# Design review: a minibinder against a NUDIX hydrolase

The target was a NUDIX hydrolase.

Target sequence: MGAPYQGTDVRVKRGGGRDNRSMAGGVRIRVAVCLTRDGRMLLVQHEKTGRRYWLLPGGGLERGETIASCAAREVEEETGYRVKPGRLVLVCEAIEPAGRHILNLVYEGRITAGSLAVGVDDSALRDAAWHERGAIAALTMYPPVARELLECWDEGFAGPVREVGNVWR

Starting binder: DPARFHALLKQIFDLVRAEIERGNLDPAEIQAQIAPVFARLNPADQEETRNRVGRRFRRAARGKSGNGWLSDAALQ

Predicted complex (target, then binder):
């Protein structure tokens, strides 16, 4: 099934990569990591179109990557820390009508090396900082699952995986 | 020295972003723009920088600058 021959039988294929190269959105998988230390959780701040919001450090899974390699790459790029993910703790979707379709996989993890340095690769990244547990509920976070994350944290990330579902409307 | 690497990497990405904003996606021209700063990196940092610039570049070549998986899907 190829994009260049719309209107004919869909059995015709015209090269690979159409789905990735044609700017069509497939389902994107975002891997994120909960990193906690001394009663604090590491978050990154993005700014787009004048809006600022906090996220767990992480990023999009690329073809050919494992979850562990994606987590290590993205967290180091954004925060300067080398990390190792552990258990999956939360899953949610963000399904924007006629927009992005993101599957979020949230892992707990640990820092194995490095020190905090706000990444420079993406101009949308404004900050990376440790947040006190008590301050997190008041943050604008994406995906909007701060309550569920704090519950997972209170359980030592040892509880069952939280399947939150679609957090877009 | 991590602080030195971070500072040089920032200079390189500032240059890369400026060229992408101009619509320049020619790897050779980008390479020429960053060469003076890139040359100041040790070989391991050069390899790391090449990988990171390459990823940024591939994202720009796919039609969107900036974060392509930005979670705009916050509850409305």
């Amino acid at each position: 099934m190829g994009a260049p021959y719309q209107g004919t039988d869909v059995r015709v294929k015209r090269g690979g990569g159409r789905d990735n190269r044609s700017m069509a959105g497939g389902v994107r998988i975002r891997v994120a990591v909960c990193l906690t230390r001394d009663g604090r959780m590491l978050l990154v701040q993005h700014e787009k179109t004048g809006r600022r919001y906090w996220l767990l450090p992480g990023g999009g899974l690329e073809r050919g990557e494992t979850i562990a390699s994606c987590a290590a790459r993205e967290v180091e790029e954004e925060t300067g820390y080398r990390v190792k993910p552990g258990r999956l703790v939360l899953v949610c979707e963000a399904i924007e009508p006629a927009g992005r379709h993101i599957l979020n996989l949230v892992y707990e993890g640990r820092i194995t090396a490095g020190s905090l340095a706000v990444g420079v690769d993406d101009s949308a990244l404004r900050d990376a900082a440790w947040h006190e547990r008590g301050a997190i509920a008041a943050l604008t976070m994406y995906p909007p699952v701060a309550r569920e994350l704090l519950e997972c944290w209170d359980e030592g990330f040892a509880g069952p995986v939280r399947e939150v579902g679609n957090v877009w409307r | 020295d991590p602080a030195r690497f971070h500072a040089l990497l920032k200079q390189i990405f500032d240059l890369v972003r400026a060229e992408i904003e101009r619509g320049n996606l020619d790897p050779a021209e980008i390479q020429a723009q960053i060469a003076p700063v890139f040359a100041r990196l040790n070989p391991a940092d050069q390899e790391e920088t090449r990988n990171r610039v390459g990823r940024r570049f591939r994202r720009a070549a796919r039609g969107k600058s900036g974060n392509g998986w930005l979670s705009d899907a916050a509850l409305q």

All structures and binding effects here were computed rather than measured, and only experiments could confirm them.

## Mutant 1

H6R, R17F, G66S and A73R were applied together. Binder H6 and R17 had hydrogen-bonded to the target backbone at V118 and V120, respectively; G66 had no stable partner, and A73 grazed target W168. Predicted affinity was essentially unchanged, leaving the start as the running best. R6 preserved its bond, while F17 traded one for packing against target D121, D122 and S123, and R73 leaned on target W168. Gains and losses may have cancelled.

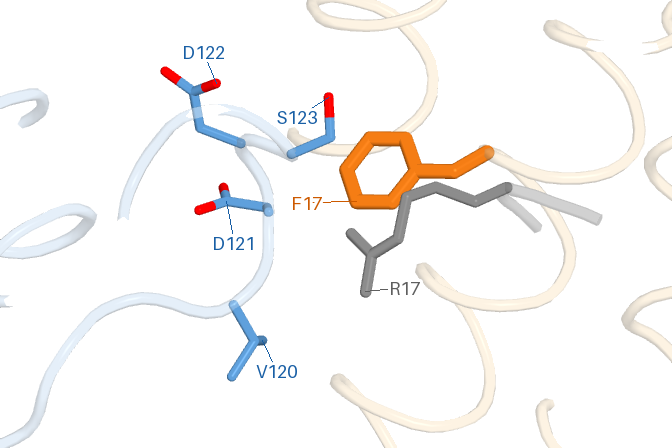
R17F, with the old side chain gray, the new one orange, and target V120, D121, D122 and S123 blue. The close-ups each come from a single predicted structure, whose polar contacts are dashed; the text follows the consensus of the predictions, so the two can differ.

## Mutant 2

F13Y and R56Y changed two neighbours of target D121: F13 had rested against it, and R56 had just reached it. The predicted effect was negative. The binder could not be placed reliably, so contacts offered no explanation.

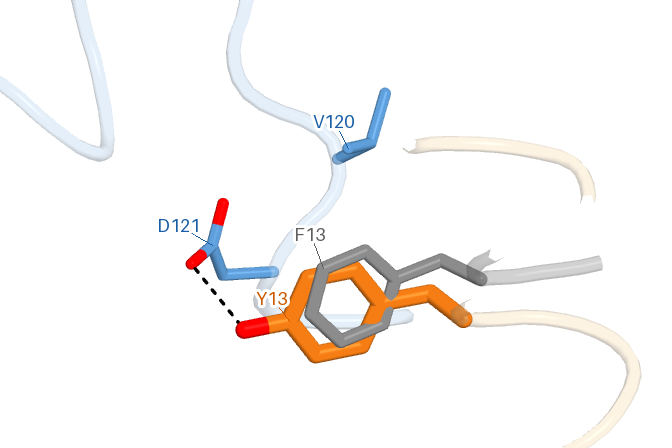
F13Y beside target V120 and D121.

## Mutant 3

This mutant combined H6W, R55V, R56K and L70F. In that order, the old residues had bonded to the target's V118 backbone, paired with its E77, grazed its D121 and lain against its Y53. Predicted affinity fell sharply, and the model gave no dependable arrangement. Valine cannot form a salt bridge, which may have contributed.

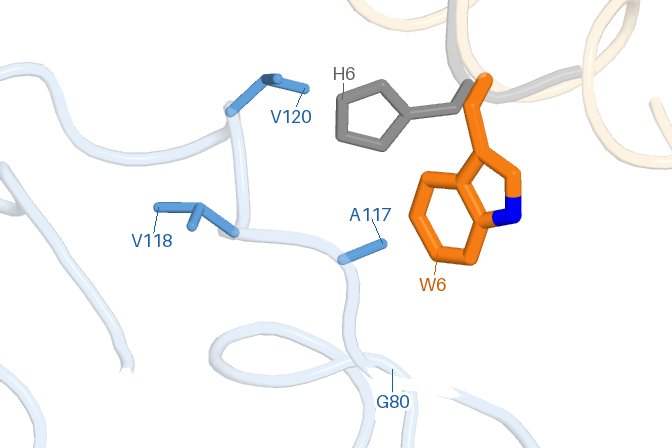
H6W overlaid on the earlier pose, near target V118 and V120.

## Mutant 4

R17M, R55E, R62E and G68A came next. Binder R17 and G68 had hydrogen-bonded to target V120 and R100, R55 had paired with target E77, and R62 had no lasting contact. The predicted effect was strongly negative, with the binding geometry unresolved. Two charge reversals near an acidic surface were a plausible cause, though no change was isolated.

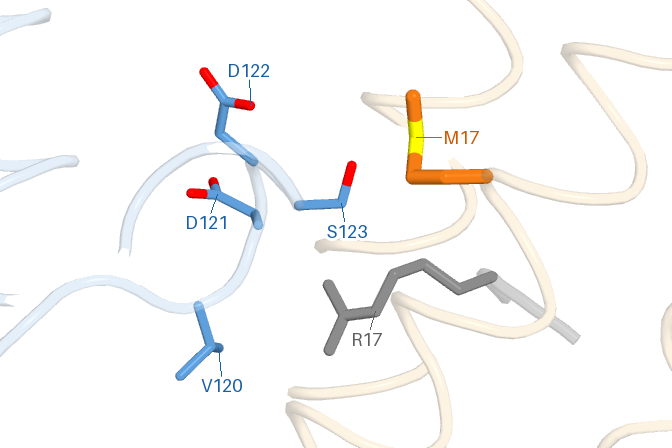
R17M near target V120, D121, D122 and S123.

## Mutant 5

R55E was tested alone. The arginine had formed a salt bridge with target E77 while lying close to the positive target R73. Predicted affinity was lower, and placement was uncertain. Attraction to E77 probably mattered more than relief from the neighbouring like charge.

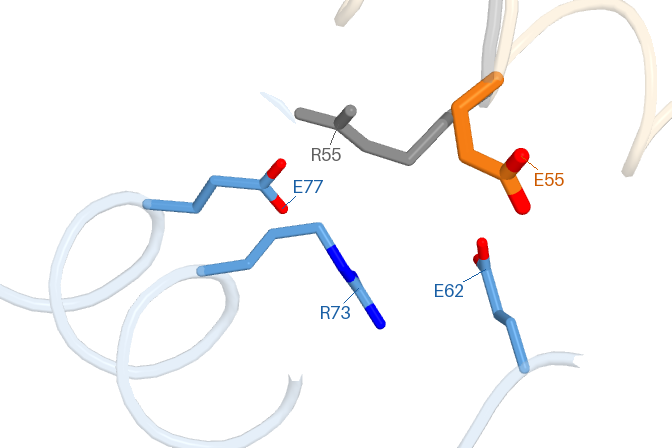
R55E overlaid on the earlier pose, with target E62, R73 and E77.

## Mutant 6

R22Q changed a first-helix residue without a steady partner, and L70P a loop residue resting on target Y53. Predicted affinity stayed about level, and neither change was kept. P70 touched target Y53 and Y142, but binder Q76 left target W168, possibly an even exchange.

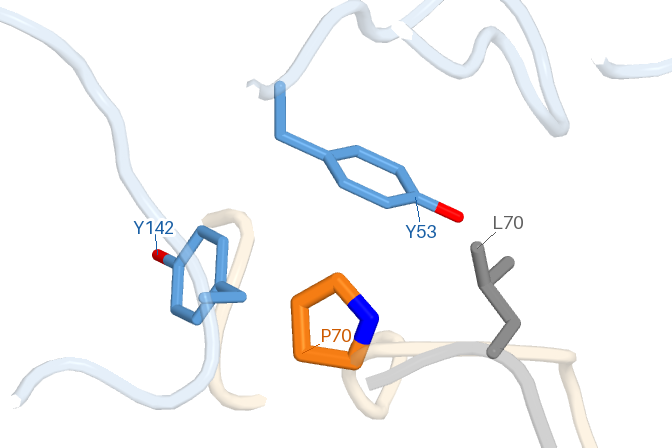
L70P with target Y53 and Y142, the old binder overlaid on the new pose.

## Mutant 7

R17N shortened a first-helix side chain that had touched target S123 and bonded to the V120 backbone. Predicted affinity rose, making this the running best. N17 bonded to the target's D121 backbone instead and still met S123. The binder shifted, and its R59 exchanged target E62 for D122. A compact amide may have suited this target loop better than a long, flexible arginine.

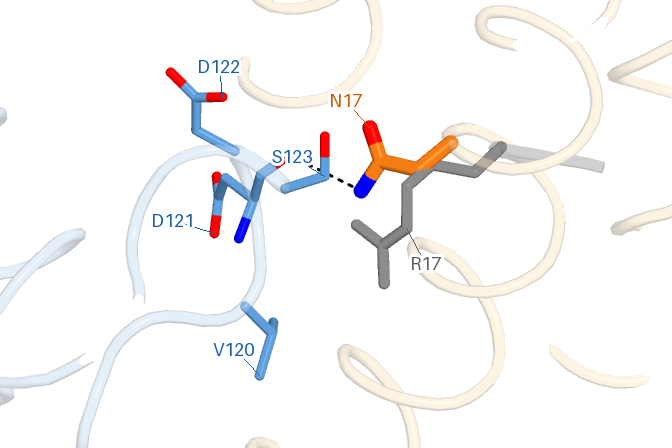
R17N alongside target V120, D121, D122 and S123.

## Mutant 8

N51E in the third helix accompanied the loop changes K64E, S65L and G68N. Of the old residues, only G68 had reached the target, brushing Y53 and R100. The predicted effect was positive, and all four changes entered the running best.

E64 formed a salt bridge with target R28, and N68 settled against target R100. In the shifted pose, binder R56 paired with target D122, while R59 left D122 for target E62 and the G60 backbone. Better charge matching may have helped, but no single change could be credited.

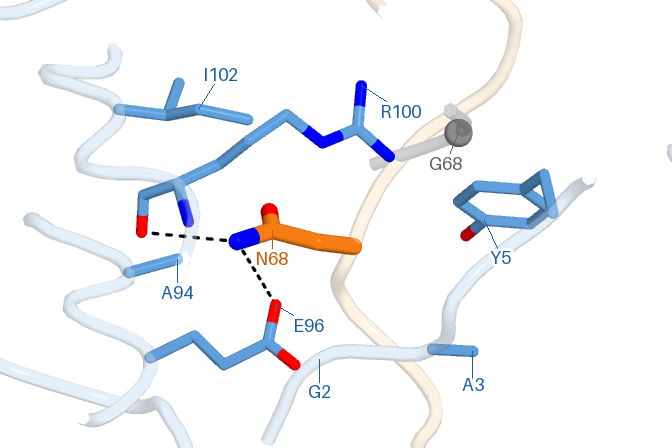
G68N near target R100 and I102, the old binder overlaid on the new pose.

## Mutant 9

The changes were G23K, R59H, W69S and L75Q. Binder R59 had bridged target E62 and E74, W69 had nestled among target A94, I102, Y142 and P143, and L75 had met target K48; G23 had no regular partner. Predicted affinity fell. H59 made only a hydrogen bond to target E62, and S69 scarcely reached the nonpolar patch. Either loss could have been responsible.

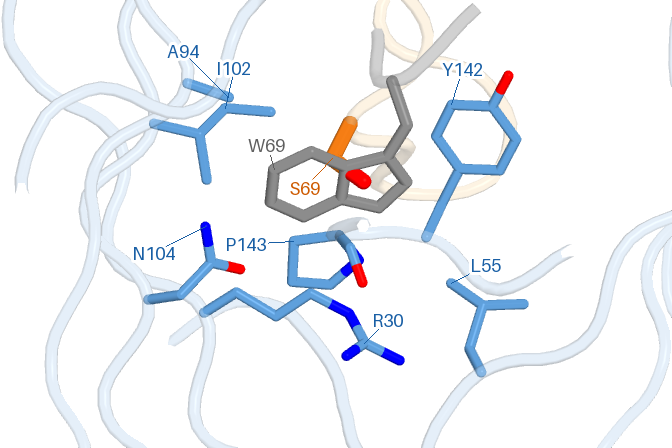
W69S with target A94, I102, Y142 and P143.

## Mutant 10

L70P returned alone, with the leucine now contacting target Y53 and Y142. Predicted affinity was lower than for the running best. Proline retained both partners and added a backbone hydrogen bond to target K48 as the binder moved, so the contacts did not explain the decline.

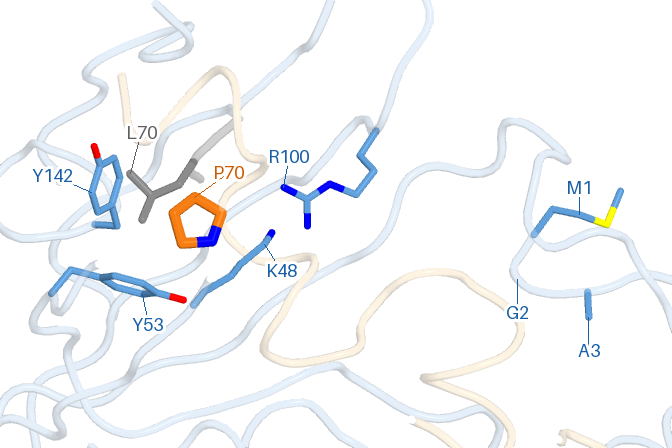
L70P near target K48, Y53 and Y142.

## Mutant 11

R52A trimmed a third-helix arginine that had formed salt bridges with target E77 and D121. Predicted affinity fell steeply, and no trustworthy complex emerged. This single change suggested that R52 was an anchor, linking acidic residues on a target helix and loop.

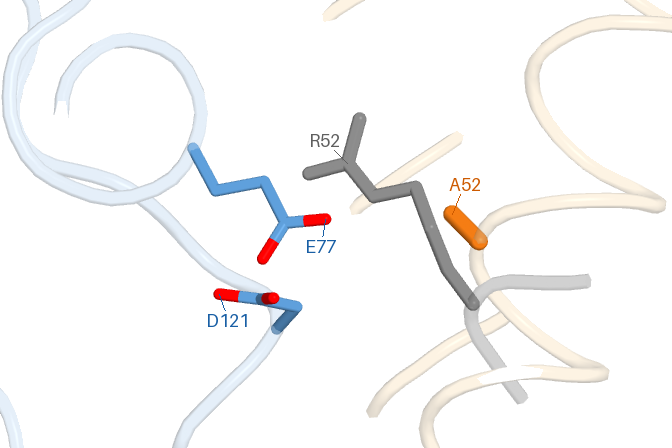
R52A beside target E77 and D121.

## Mutant 12

E64I, L65V, N67D and L70K altered the binder's terminal loop. E64 had paired with target R28, L65 and N67 had brushed target R100, and L70 had lain against target Y53 and Y142. The predicted effect was negative. D67 gained a salt bridge to target R30, but those to target R28 and D122 disappeared, as did position 70's contact with Y53. The losses perhaps outweighed the gains.

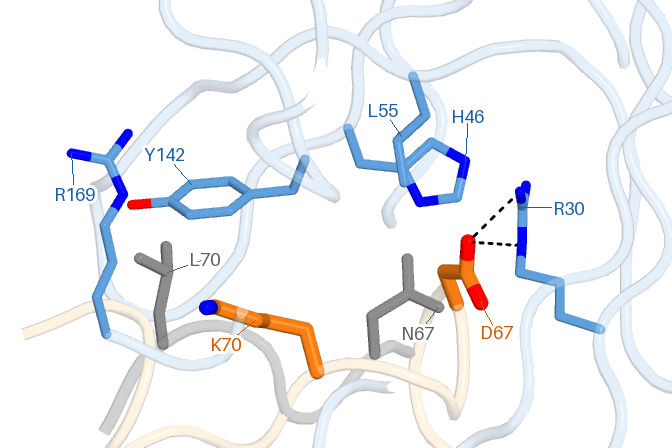
N67D and L70K with target R30, H46, L55 and Y142, the old binder overlaid on the new pose.

## Mutant 13

F57L changed a third-helix residue with no persistent target contact, and L75P a loop residue touching target K48. Predicted affinity was higher, and both joined the running best. The binder repositioned, with P75 against target T49 and L57 still unengaged. Proline may have stiffened the tail, or leucine adjusted the helix.

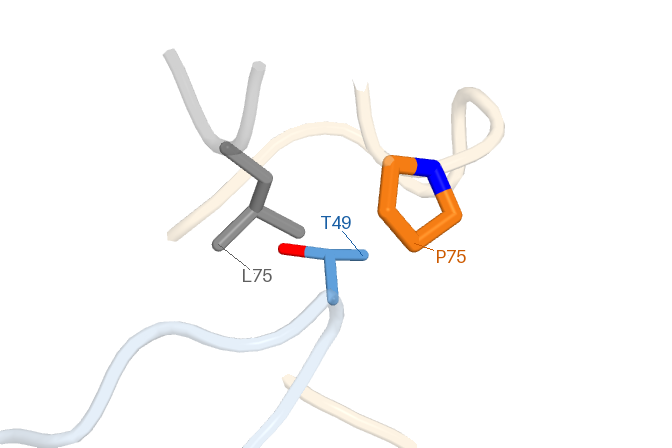
L75P beside target T49, the old binder overlaid on the new pose.

## Mutant 14

R58V was paired with N68L. R58 had touched target D9, while N68 had hydrogen-bonded to target R28 and contacted I102. Predicted affinity fell. V58 had no steady partner, and L68 kept its neighbours without the hydrogen bond. Binder R59 also lost its bond to target G60, so reduced polar bonding was a possible cause.

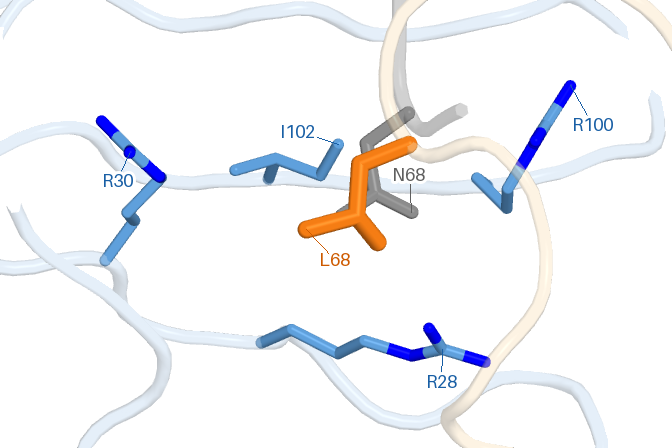
N68L among target R28, R30, R100 and I102.

## Mutant 15

F13E, R52N, E64V and A73S were made together. F13 had covered target V120 and D121, R52 had paired with D121, E64 had met target R28, and A73 had skimmed target T49. The predicted effect was large and negative, leaving the binder's position uncertain. Losing R52 could have sufficed, as in mutant 11, and E13 may also have repelled target D121.

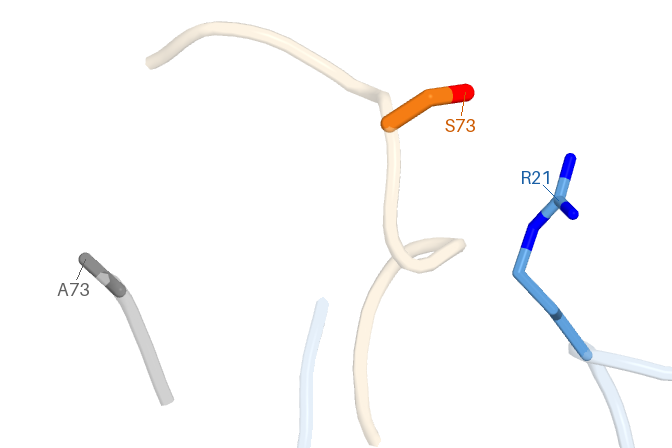
A73S overlaid on the earlier pose, near target R21.

## Mutant 16

This mutant carried H6W, D26Q, R55D and W69L. H6 had bonded to target V118, R55 had paired with target E77, and W69 had sat against target A94, N104, Y142 and P143; D26 had no consistent contact. Predicted affinity was much lower, with no reliable binding mode. An acid at position 55 was a likely contributor, given mutant 5.

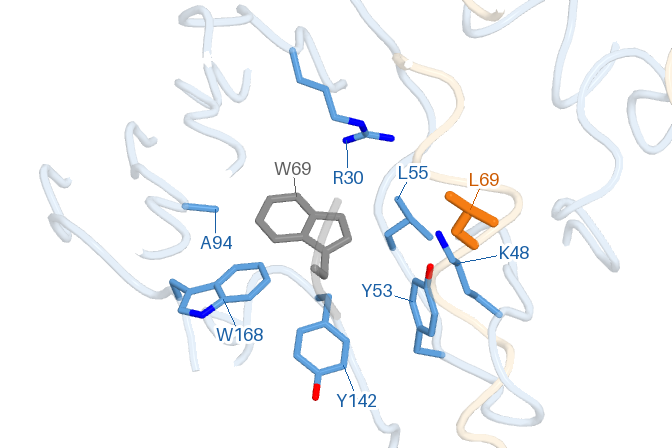
W69L overlaid on the earlier pose, with target Y53, A94 and Y142.

## Mutant 17

R62F replaced a third-helix arginine that had formed a salt bridge with target E62. Predicted affinity fell by a wide margin. F62 only brushed target A24 and R28, and the shifted binder lost contacts through its R59, E64 and N67. Binder R58 took over the bridge, apparently without compensating, so R62 may have helped align helix and loop.

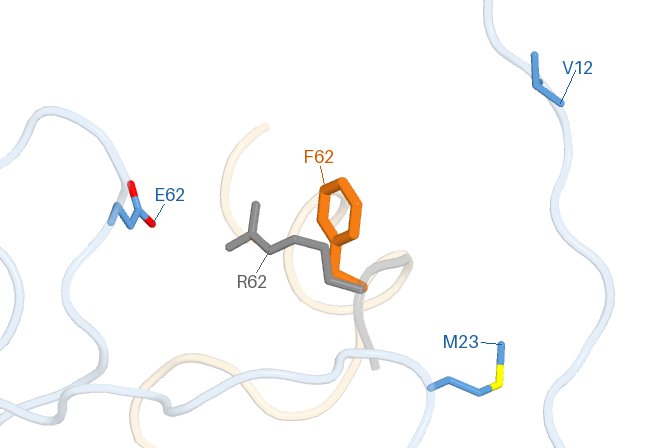
R62F near target V12, M23 and E62.

## Mutant 18

L9A shortened a residue lying on target V120, and W69Y swapped the ring facing target A94, N104, Y142 and P143. The predicted effect was roughly neutral, and the running best stood. A9 hardly reached V120, while Y69 kept the tryptophan's partners, touched target R30 and hydrogen-bonded to N104. Both changes may have been tolerated, or one may have offset the other.

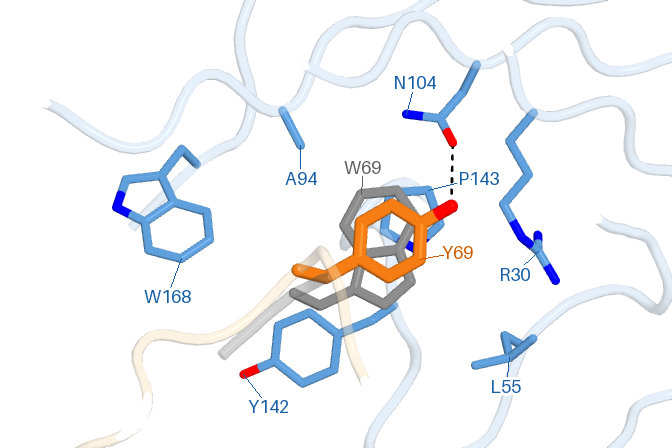
W69Y among target R30, A94, N104, Y142 and P143.

## The best design and what the predictions favored

Mutant 13 was best overall, carrying R17N, N51E, F57L, K64E, S65L, G68N and L75P. Its predicted affinity was far higher than the start's, and its interface was modelled with confidence.

Final binder: DPARFHALLKQIFDLVNAEIERGNLDPAEIQAQIAPVFARLNPADQEETRERVGRRLRRAARGELGNNWLSDAAPQ

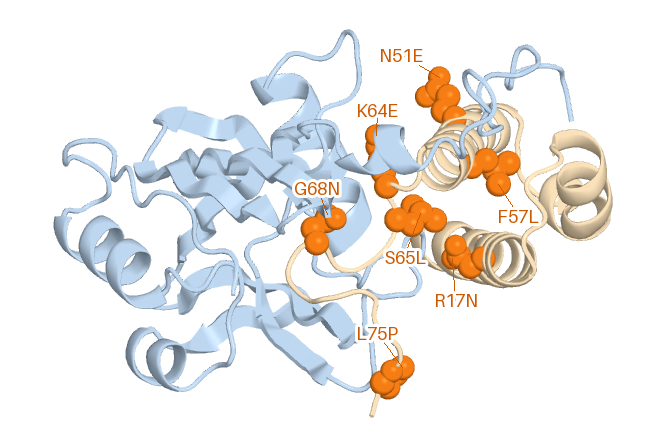
The final complex, with the target pale blue, the binder pale orange and side chains that differ from the start as orange spheres.

The predictions favored an arginine-rich third helix facing the target's acidic residues: binder R52 at D121, R55 at E77, R56 at D122, R59 at E62 and E74, and R62 at E62. Single changes supported R52, R55 and R62 most directly. On the first helix, they favored a short hydrogen-bonding side chain, N17, beside nonpolar L9 and F13, which covered target V120.

In the binder's loop, the preferred pattern was an aromatic ring at 69 against target Y142 and P143, leucine at 70 against target Y53, and polar E64 and N68 near target R28, although most of that evidence came from combined changes. The predictions argued against removing or reversing the interface arginines' charges and, less certainly, against losing the ring at 69 or making the loop's polar contact residues hydrophobic.